Editing a nanobody against a bacterial metal-binding protein

The target was a metal-binding protein from Alphaproteobacteria, or possibly one domain of it: MKTVITVCDTCKKENWDPEQNLPRDGEILAQMVETAANKLDTIEVRRQSCLMGCERACNIAIQSQGKLQYVLGCFDADKDDAQGIIDYALLYNASETGQVPYKTWPQAIKGHFVARLPILPKLDSDQ

The starting binder was a nanobody of 124 residues: EVQLVESGGGLVRAGGSLRLSCAASLRGLTFGDYAVGWFRQDPGKEREFVAAIIWSQDIKSYPDSVKGRFTISKDNARNAVYLQMNNLKPEDTAVYYCAVDKKGSLRLEYFAYWGQGTQVTVSS

Predicted complex (target, then binder):
Amino acid sequence: MKTVITVCDTCKKENWDPEQNLPRDGEILAQMVETAANKLDTIEVRRQSCLMGCERACNIAIQSQGKLQYVLGCFDADKDDAQGIIDYALLYNASETGQVPYKTWPQAIKGHFVARLPILPKLDSDQ
Amino acid sequence: EVQLVESGGGLVRAGGSLRLSCAASLRGLTFGDYAVGWFRQDPGKEREFVAAIIWSQDIKSYPDSVKGRFTISKDNARNAVYLQMNNLKPEDTAVYYCAVDKKGSLRLEYFAYWGQGTQVTVSS
Repeated sequence: MKTVITVCDTCKKENWDPEQNLPRDGEILAQMVETAANKLDTIEVRRQSCLMGCERACNIAIQSQGKLQYVLGCFDADKDDAQGIIDYALLYNASETGQVPYKTWPQAIKGHFVARLPILPKLDSDQ
Repeated sequence: EVQLVESGGGLVRAGGSLRLSCAASLRGLTFGDYAVGWFRQDPGKEREFVAAIIWSQDIKSYPDSVKGRFTISKDNARNAVYLQMNNLKPEDTAVYYCAVDKKGSLRLEYFAYWGQGTQVTVSS
């Protein structure tokens, strides 16, 4: 069973300077998360151009079939945050429900949770 | 203190090529988990981002104005960064600066060390 991390690759932090033409924070975070997930066969990284939180900070979603789903945000585009996301995703992947005990959370993700979504049943083509 | 030294600038005709180099002048600096960026500036204009590499992940970034023409690369053995500039245009004329971002995040505020610059002039 794979855990999917979706990174908003168009997000920017408040002080991102468009006049410098530097890449958006979300693009860099996405590349760092992809690099950190390289060779991990339980983690799939996807990109999405907008998760509706771009103006506030870099956000991600962590999802797996039959598990609670999480949206996290306010990440910096740096190696420590990217590794913390991956470390958390591995714990999430090992959890049957998607719940991870707070005491085991990587420090980089503490305080970054935006929302928890309930488990959805599998839907094929019908309601 | 860290000092960065750019080299490889000069005069070239439009369509030509140049290769810029950036090396640290202070012992002990390794580019490791840092990012190295190239910026350029003409007198009276705003400084413009040109290229960057995040060293450990080999993540490279370019603005649209140079994408496909400029390539940033690293040399671990020499602890150096290069900017290969192909198909140069008169609008590429500028002083080119090397800078180090110790956070490795490519945010302007973290580029704390800057070189003195090297002049690139592209004639028509």

The target site combined helical residues, including Q20, D25, I28, Q31, M32, T35 and K79, with loop residues such as N15, N21 to P23 and D76 to D78. Numbering runs sequentially along each chain, with no antibody scheme. Every structure and every effect on binding described here came from computation, not experiment.

At the start, the binder's CDR2 lay against target Q31, M32 and T35, and its framework residue F49 met target Q20 to P23. CDR3 supplied salt bridges, from K103 to target D78 and from R107 to target D25. Each variant carried two binder edits and was compared with the incumbent, the best design up to that point.

S56Q and Q57K, both in CDR2, were predicted to make the nanobody bind far worse. S56 had grazed target K79, while Q57 had rested against T35. The variant could not be placed reliably on the target. A new positive charge in the neighbourhood of K79 may have been unwelcome, but neither edit was tested alone.

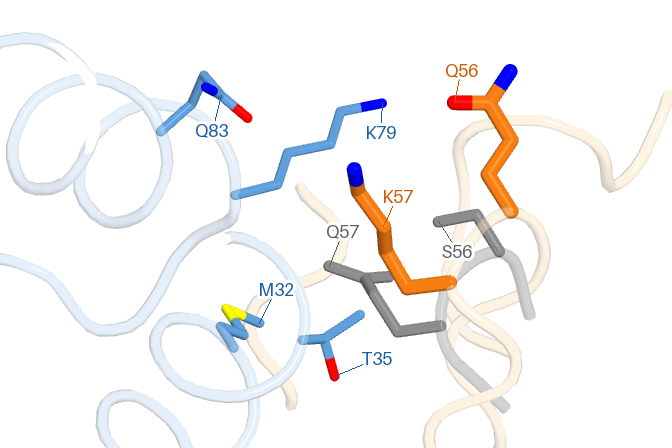
Q57K and S56Q near target M32, T35 and K79, with old side chains in gray, new ones in orange and target residues in blue. These views use one predicted model apiece and draw its polar contacts as dashes; the discussion ignores those that don't recur across predictions.

S56Q with G104W in CDR3 also came out far worse than the incumbent in predicted binding. G104 had lightly touched target M32 and A77, and the variant had no dependable pose. Glycine fits tight spaces and permits unusual backbone angles, so tryptophan may have crowded the site or distorted the loop. The recurring S56Q was a suspect too.

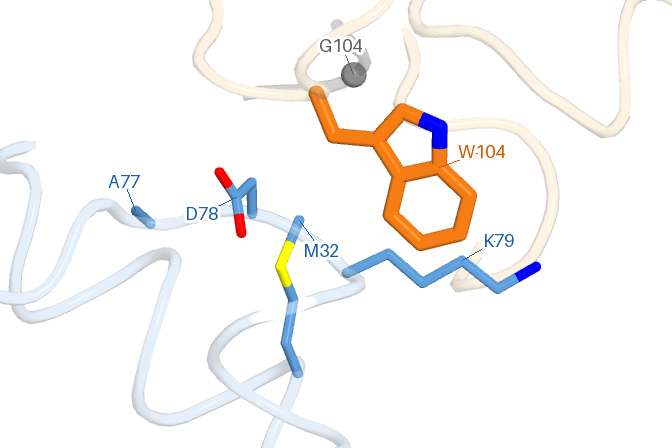
G104W beside target M32, A77, D78 and K79.

The variant with I54E in CDR2 and L106P in CDR3 was modelled as a severely compromised binder. I54 had leaned on target M32, and L106 on P23 and I28. No trustworthy pose emerged. Glutamate would bring a charge to a greasy surface, while proline restricts the backbone and removes a hydrogen bond donor. Either could account for the result.

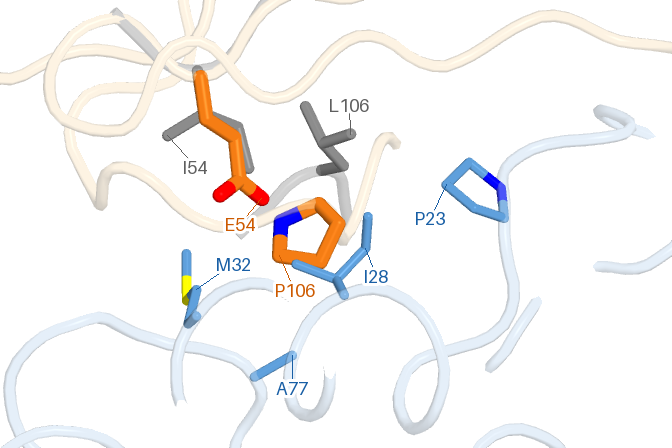
L106P and I54E, laid onto the earlier design's pose, with target P23, I28, M32 and A77.

Introducing S105M and L106A into CDR3 increased predicted affinity. S105 had only brushed target I28 and A77, whereas methionine settled against D76. A106 gave up the leucine's contacts with target P23 and I28, but touched L22 and hydrogen bonded through its backbone to Q20. The whole pose shifted. Binder I54 now reached I28, Q57 reached Q31, and F49 exchanged L22 and P23 for side contact with Q20. Binder E46 also escaped the like charge of target E19. A smaller residue beside a longer one may have let the loop reseat itself. The pair was carried forward as the new incumbent.

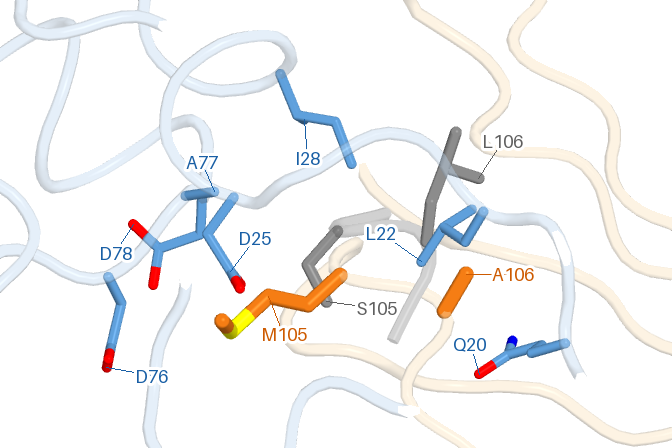
S105M and L106A among target Q20, L22, I28 and D76.

With I54V in CDR2 and L108N in CDR3, the binder was expected to hold the target far less well. I54 had sat against target I28 and L108 against Q20, and the variant found no convincing placement. Valine is shorter than isoleucine and asparagine more polar than leucine, so both edits plausibly weakened nonpolar contact.

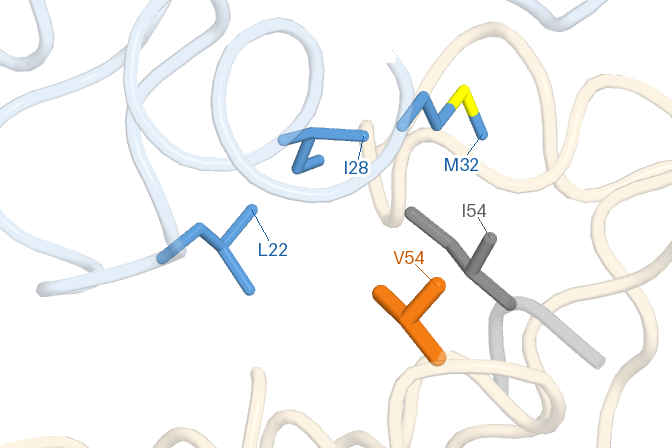
I54V near target L22, I28 and M32.

G32Y in CDR1 and S56T in CDR2 made the nanobody bind worse, by prediction. G32 had grazed target K79, but the tyrosine found no stable partner. Position 56 merely moved its faint contact from target M32 to T35. The clearer losses were indirect: binder D33 still touched K79 but lost its salt bridge, and K103 lost its bridge to target D76. Bulk next to D33 may have disturbed those charge pairs.

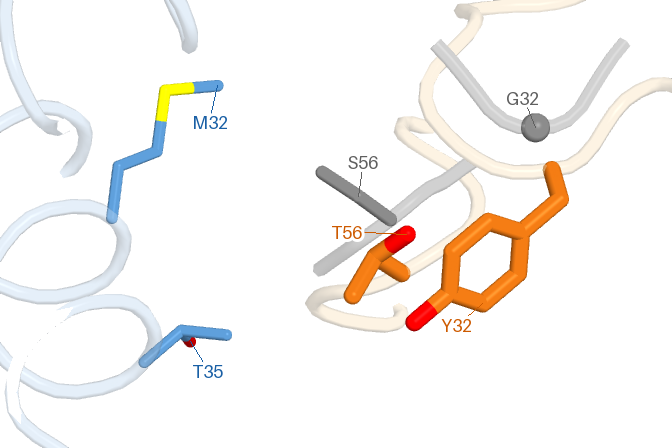
S56T and G32Y, with target M32 and T35.

For M105Y with E109S, both in CDR3, computed binding fell far below the incumbent's. M105 had lain against target D76, and E109 had hydrogen bonded to N15. The variant's position on the target was left uncertain. A rigid ring may not fit where flexible methionine did, and serine may be too short to reach N15.

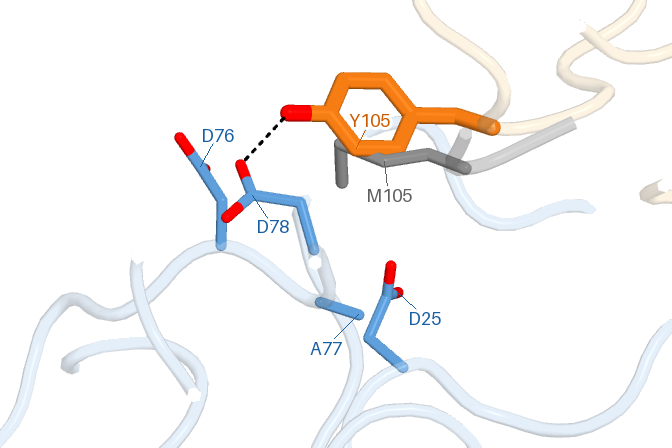
M105Y beside target D25, D76, A77 and D78.

The CDR2 variant I54T with I59Y behaved in the model as a much poorer binder. Both isoleucines had touched target I28, and I59 had also covered P23 and Q31. No reliable pose remained. Exchanging them for a small polar residue and a large aromatic one probably spoiled the fit to this largely nonpolar patch.

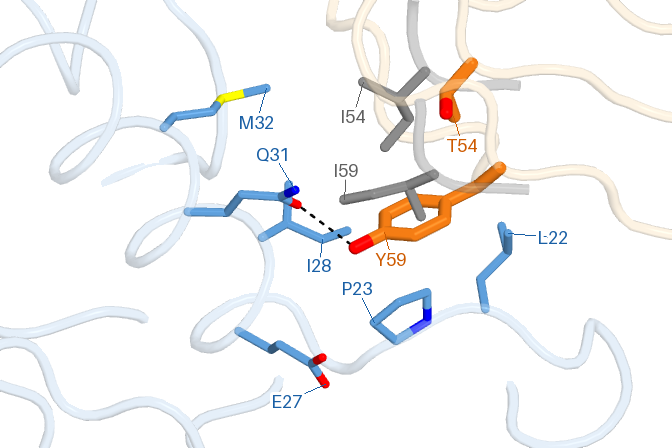
I59Y and I54T facing target P23, I28, Q31 and M32.

Introducing A106L and E109S into CDR3 sharply decreased predicted affinity. A106 had touched target L22 and made the backbone bond to Q20, while E109 had held N15. Again the complex could not be modelled with confidence. The original leucine may not suit the shifted pose, but both variants containing E109S fared badly, so the lost glutamate could equally explain it.

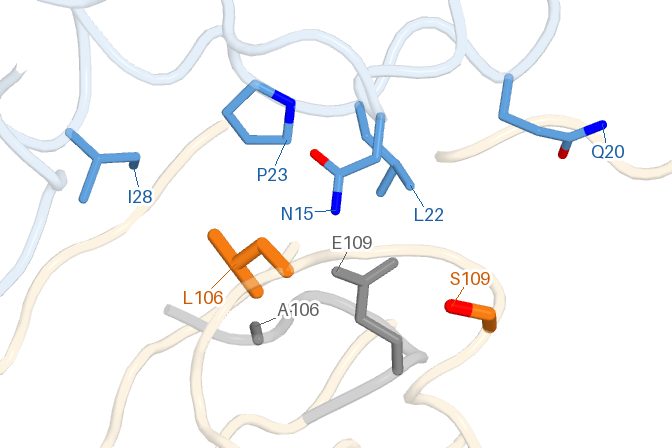
A106L and E109S with target N15, Q20, L22, P23 and I28.

With S61G in CDR2 and Y110F in CDR3, the binder was expected to bind better. S61 had rested on target L22, whereas glycine only skimmed Q20, N21 and L22. Position 110 brushed N15 both before and after. The gain appeared next to the glycine, where framework Y62 formed a hydrogen bond with target Q20, backbone to backbone, although A106 lost touch with L22. Removing the serine side chain may have let the two main chains approach, but a contribution from F110 could not be excluded. This variant became the incumbent, keeping M105 and A106.

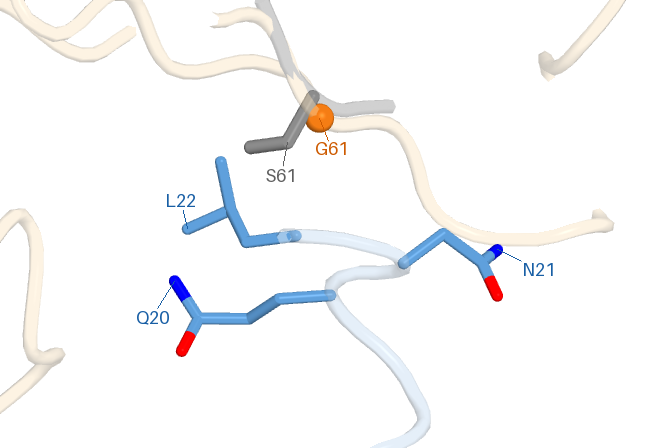
S61G beside target Q20, N21 and L22.

I59M in CDR2 and E109Y in CDR3 were predicted to make binding far worse. Methionine preserved the contacts with target P23, I28 and Q31. Tyrosine still lay against N15 but lacked the glutamate's hydrogen bond. Binder R107 lost its own bond to N15, K103 its salt bridge to D78, and L108 its contact with Q20. A new bond from Q57 to target Q31 did not compensate. The losses clustered in CDR3, which suggested E109Y as the larger problem.

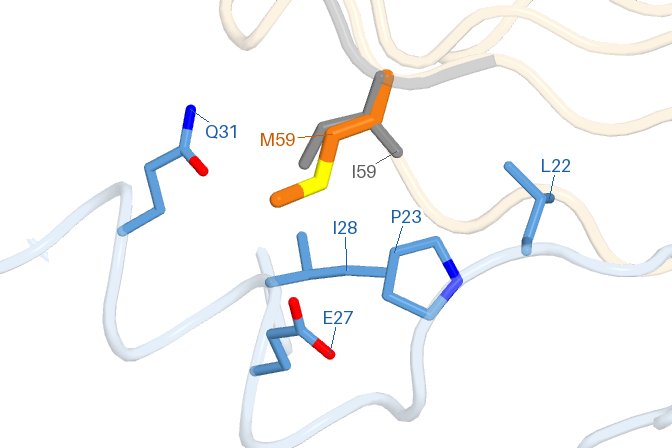
I59M against target P23, I28 and Q31.

D33E in CDR1 with A106Q in CDR3 compared very poorly with the incumbent in modelled binding. Glutamate kept the charge of D33 but not its salt bridge to target K79, and glutamine lost the backbone bond to Q20. Binder K102 gained a bridge to target D80, but the links from K103 to D78, M105 to D76 and R107 to D25 disappeared. The longer side chains seem to have upset a closely spaced arrangement.

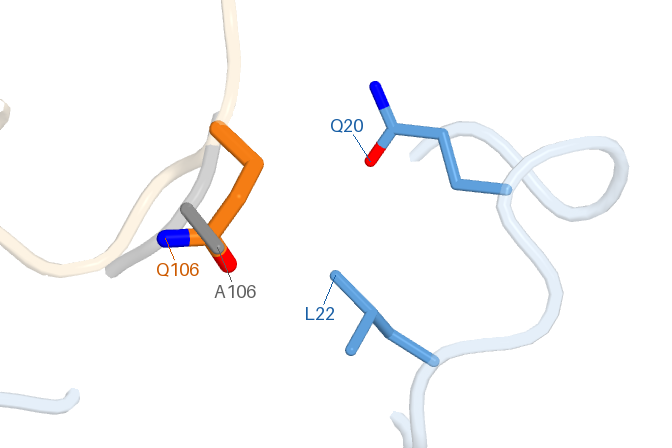
A106Q near target Q20 and L22.

The CDR3 variant K103G with L108F was computed to be a badly compromised binder. K103 had formed salt bridges with target D76 and D78, while glycine barely reached A77 and D78. Phenylalanine failed to maintain the leucine's contact with Q20. Removing the positive charge from this acidic loop was a likely cost.

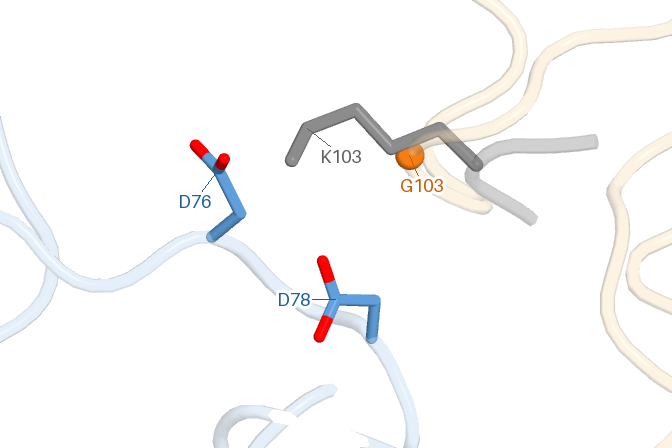
K103G opposite target D76 and D78.

Introducing L108F with F110V, also in CDR3, decreased predicted affinity. F108 again made no lasting contact in place of the one with target Q20, and valine lost the faint touch on N15. This drop was smaller than the preceding one, consistent with K103G having added damage there, though L108F was never tested alone.

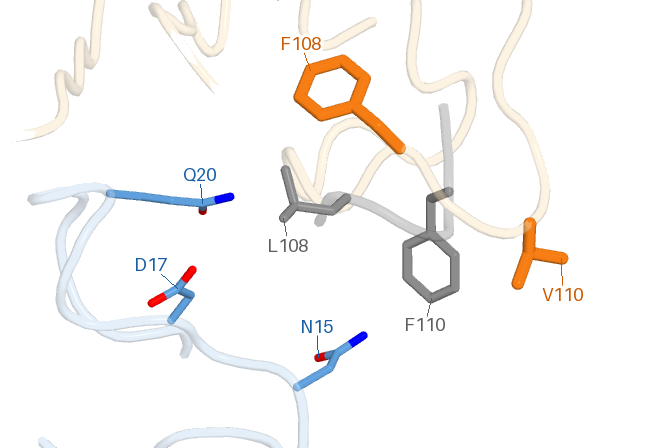
L108F and F110V near target N15, D17 and Q20.

With I59T in CDR2 and G104T in CDR3, the binder was expected to bind much more weakly. T59 kept target P23 but let go of I28 and Q31. T104 pressed against M32, which glycine had only grazed. Binder Q57 moved from M32 to I28, bonding to its backbone, while K103 lay less closely against D76 and L108 left Q20. The new contacts apparently could not replace the old ones.

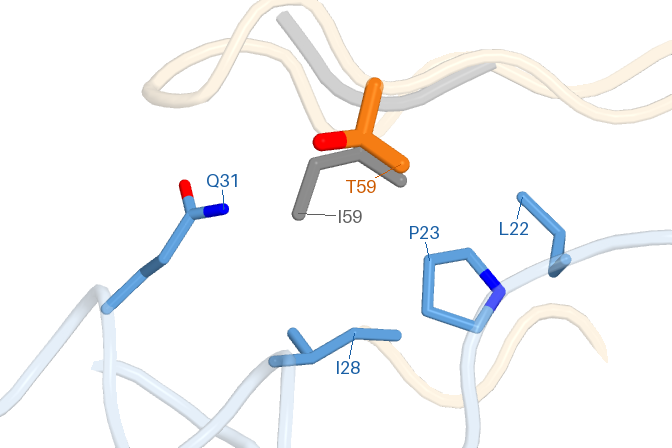
I59T beside target P23, I28 and Q31.

D33G in CDR1 and I59Y in CDR2 made predicted binding far worse. Glycine could not form the salt bridge to target K79, although neighbouring G32 gained a backbone bond to that lysine. Tyrosine retained P23 and I28 but lost Q31. Binder K103 again loosened against D76, and L108 came off Q20. The missing charge pair and the ring's different shape probably both mattered.

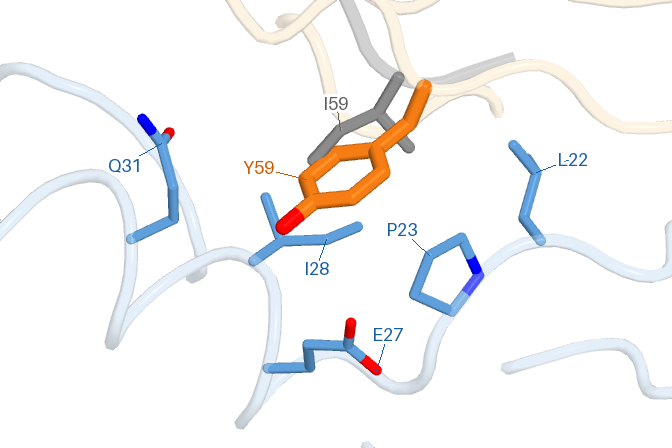
I59Y against target P23, I28 and Q31.

G104L with L108G, both in CDR3, fell far short of the incumbent in computed binding. L104 found no consistent partner where glycine had skimmed target M32 and A77, and G108 scarcely met Q20. Binder G32 gained a bond to K79 and K102 a bridge to D80, but K103 lost D78, M105 lost D76, and R107 lost its bond to N15. Moving bulk within the loop seems to have unseated it.

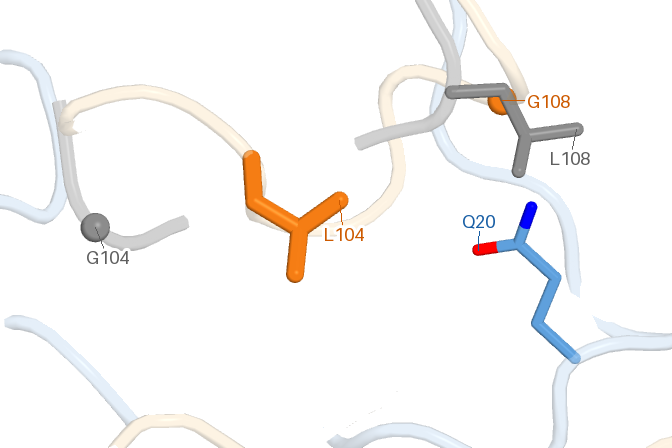
G104L and L108G near target Q20, with the old binder laid onto the new pose.

The best design overall carried S61G, S105M, L106A and Y110F. It had a confidently modelled interface and was predicted to bind far better than the starting nanobody: EVQLVESGGGLVRAGGSLRLSCAASLRGLTFGDYAVGWFRQDPGKEREFVAAIIWSQDIKGYPDSVKGRFTISKDNARNAVYLQMNNLKPEDTAVYYCAVDKKGMARLEFFAYWGQGTQVTVSS

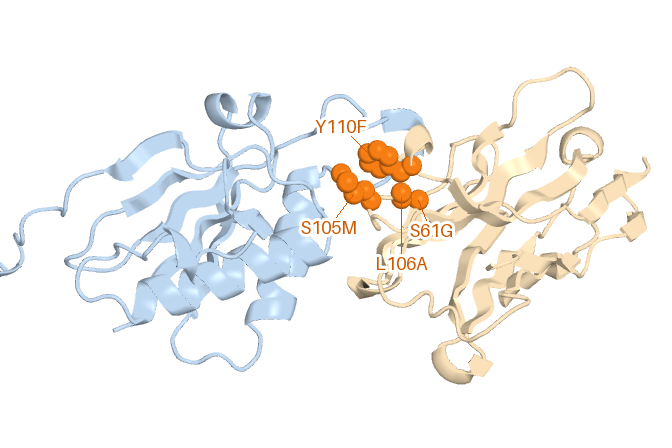
The final complex, with the target in pale blue, the binder in pale orange and the changed side chains as orange spheres.

For this target, the predictions favored charges placed at the right reach: binder D33 opposite K79, K103 opposite D76 and D78, and R107 opposite D25, with R107 and E109 both hydrogen bonding to N15. They favored isoleucines at binder positions 54 and 59 over the target patch around I28, with Q57 bonding to T35, flexible methionine at 105 against D76, and leucine at 108 against Q20. Small residues at 61 and 106 accompanied backbone hydrogen bonds from Y62 and A106 to target Q20.

The predictions disfavored variants that enlarged binder G32, G104 or A106, made the hydrophobic positions polar or aromatic, or replaced D33, K103 or E109, even when the charge was kept. Because edits always came in pairs, these preferences are inferences about individual positions. The recurring lesson was to inspect the whole interface, since a new local contact often came with the loss of several established ones.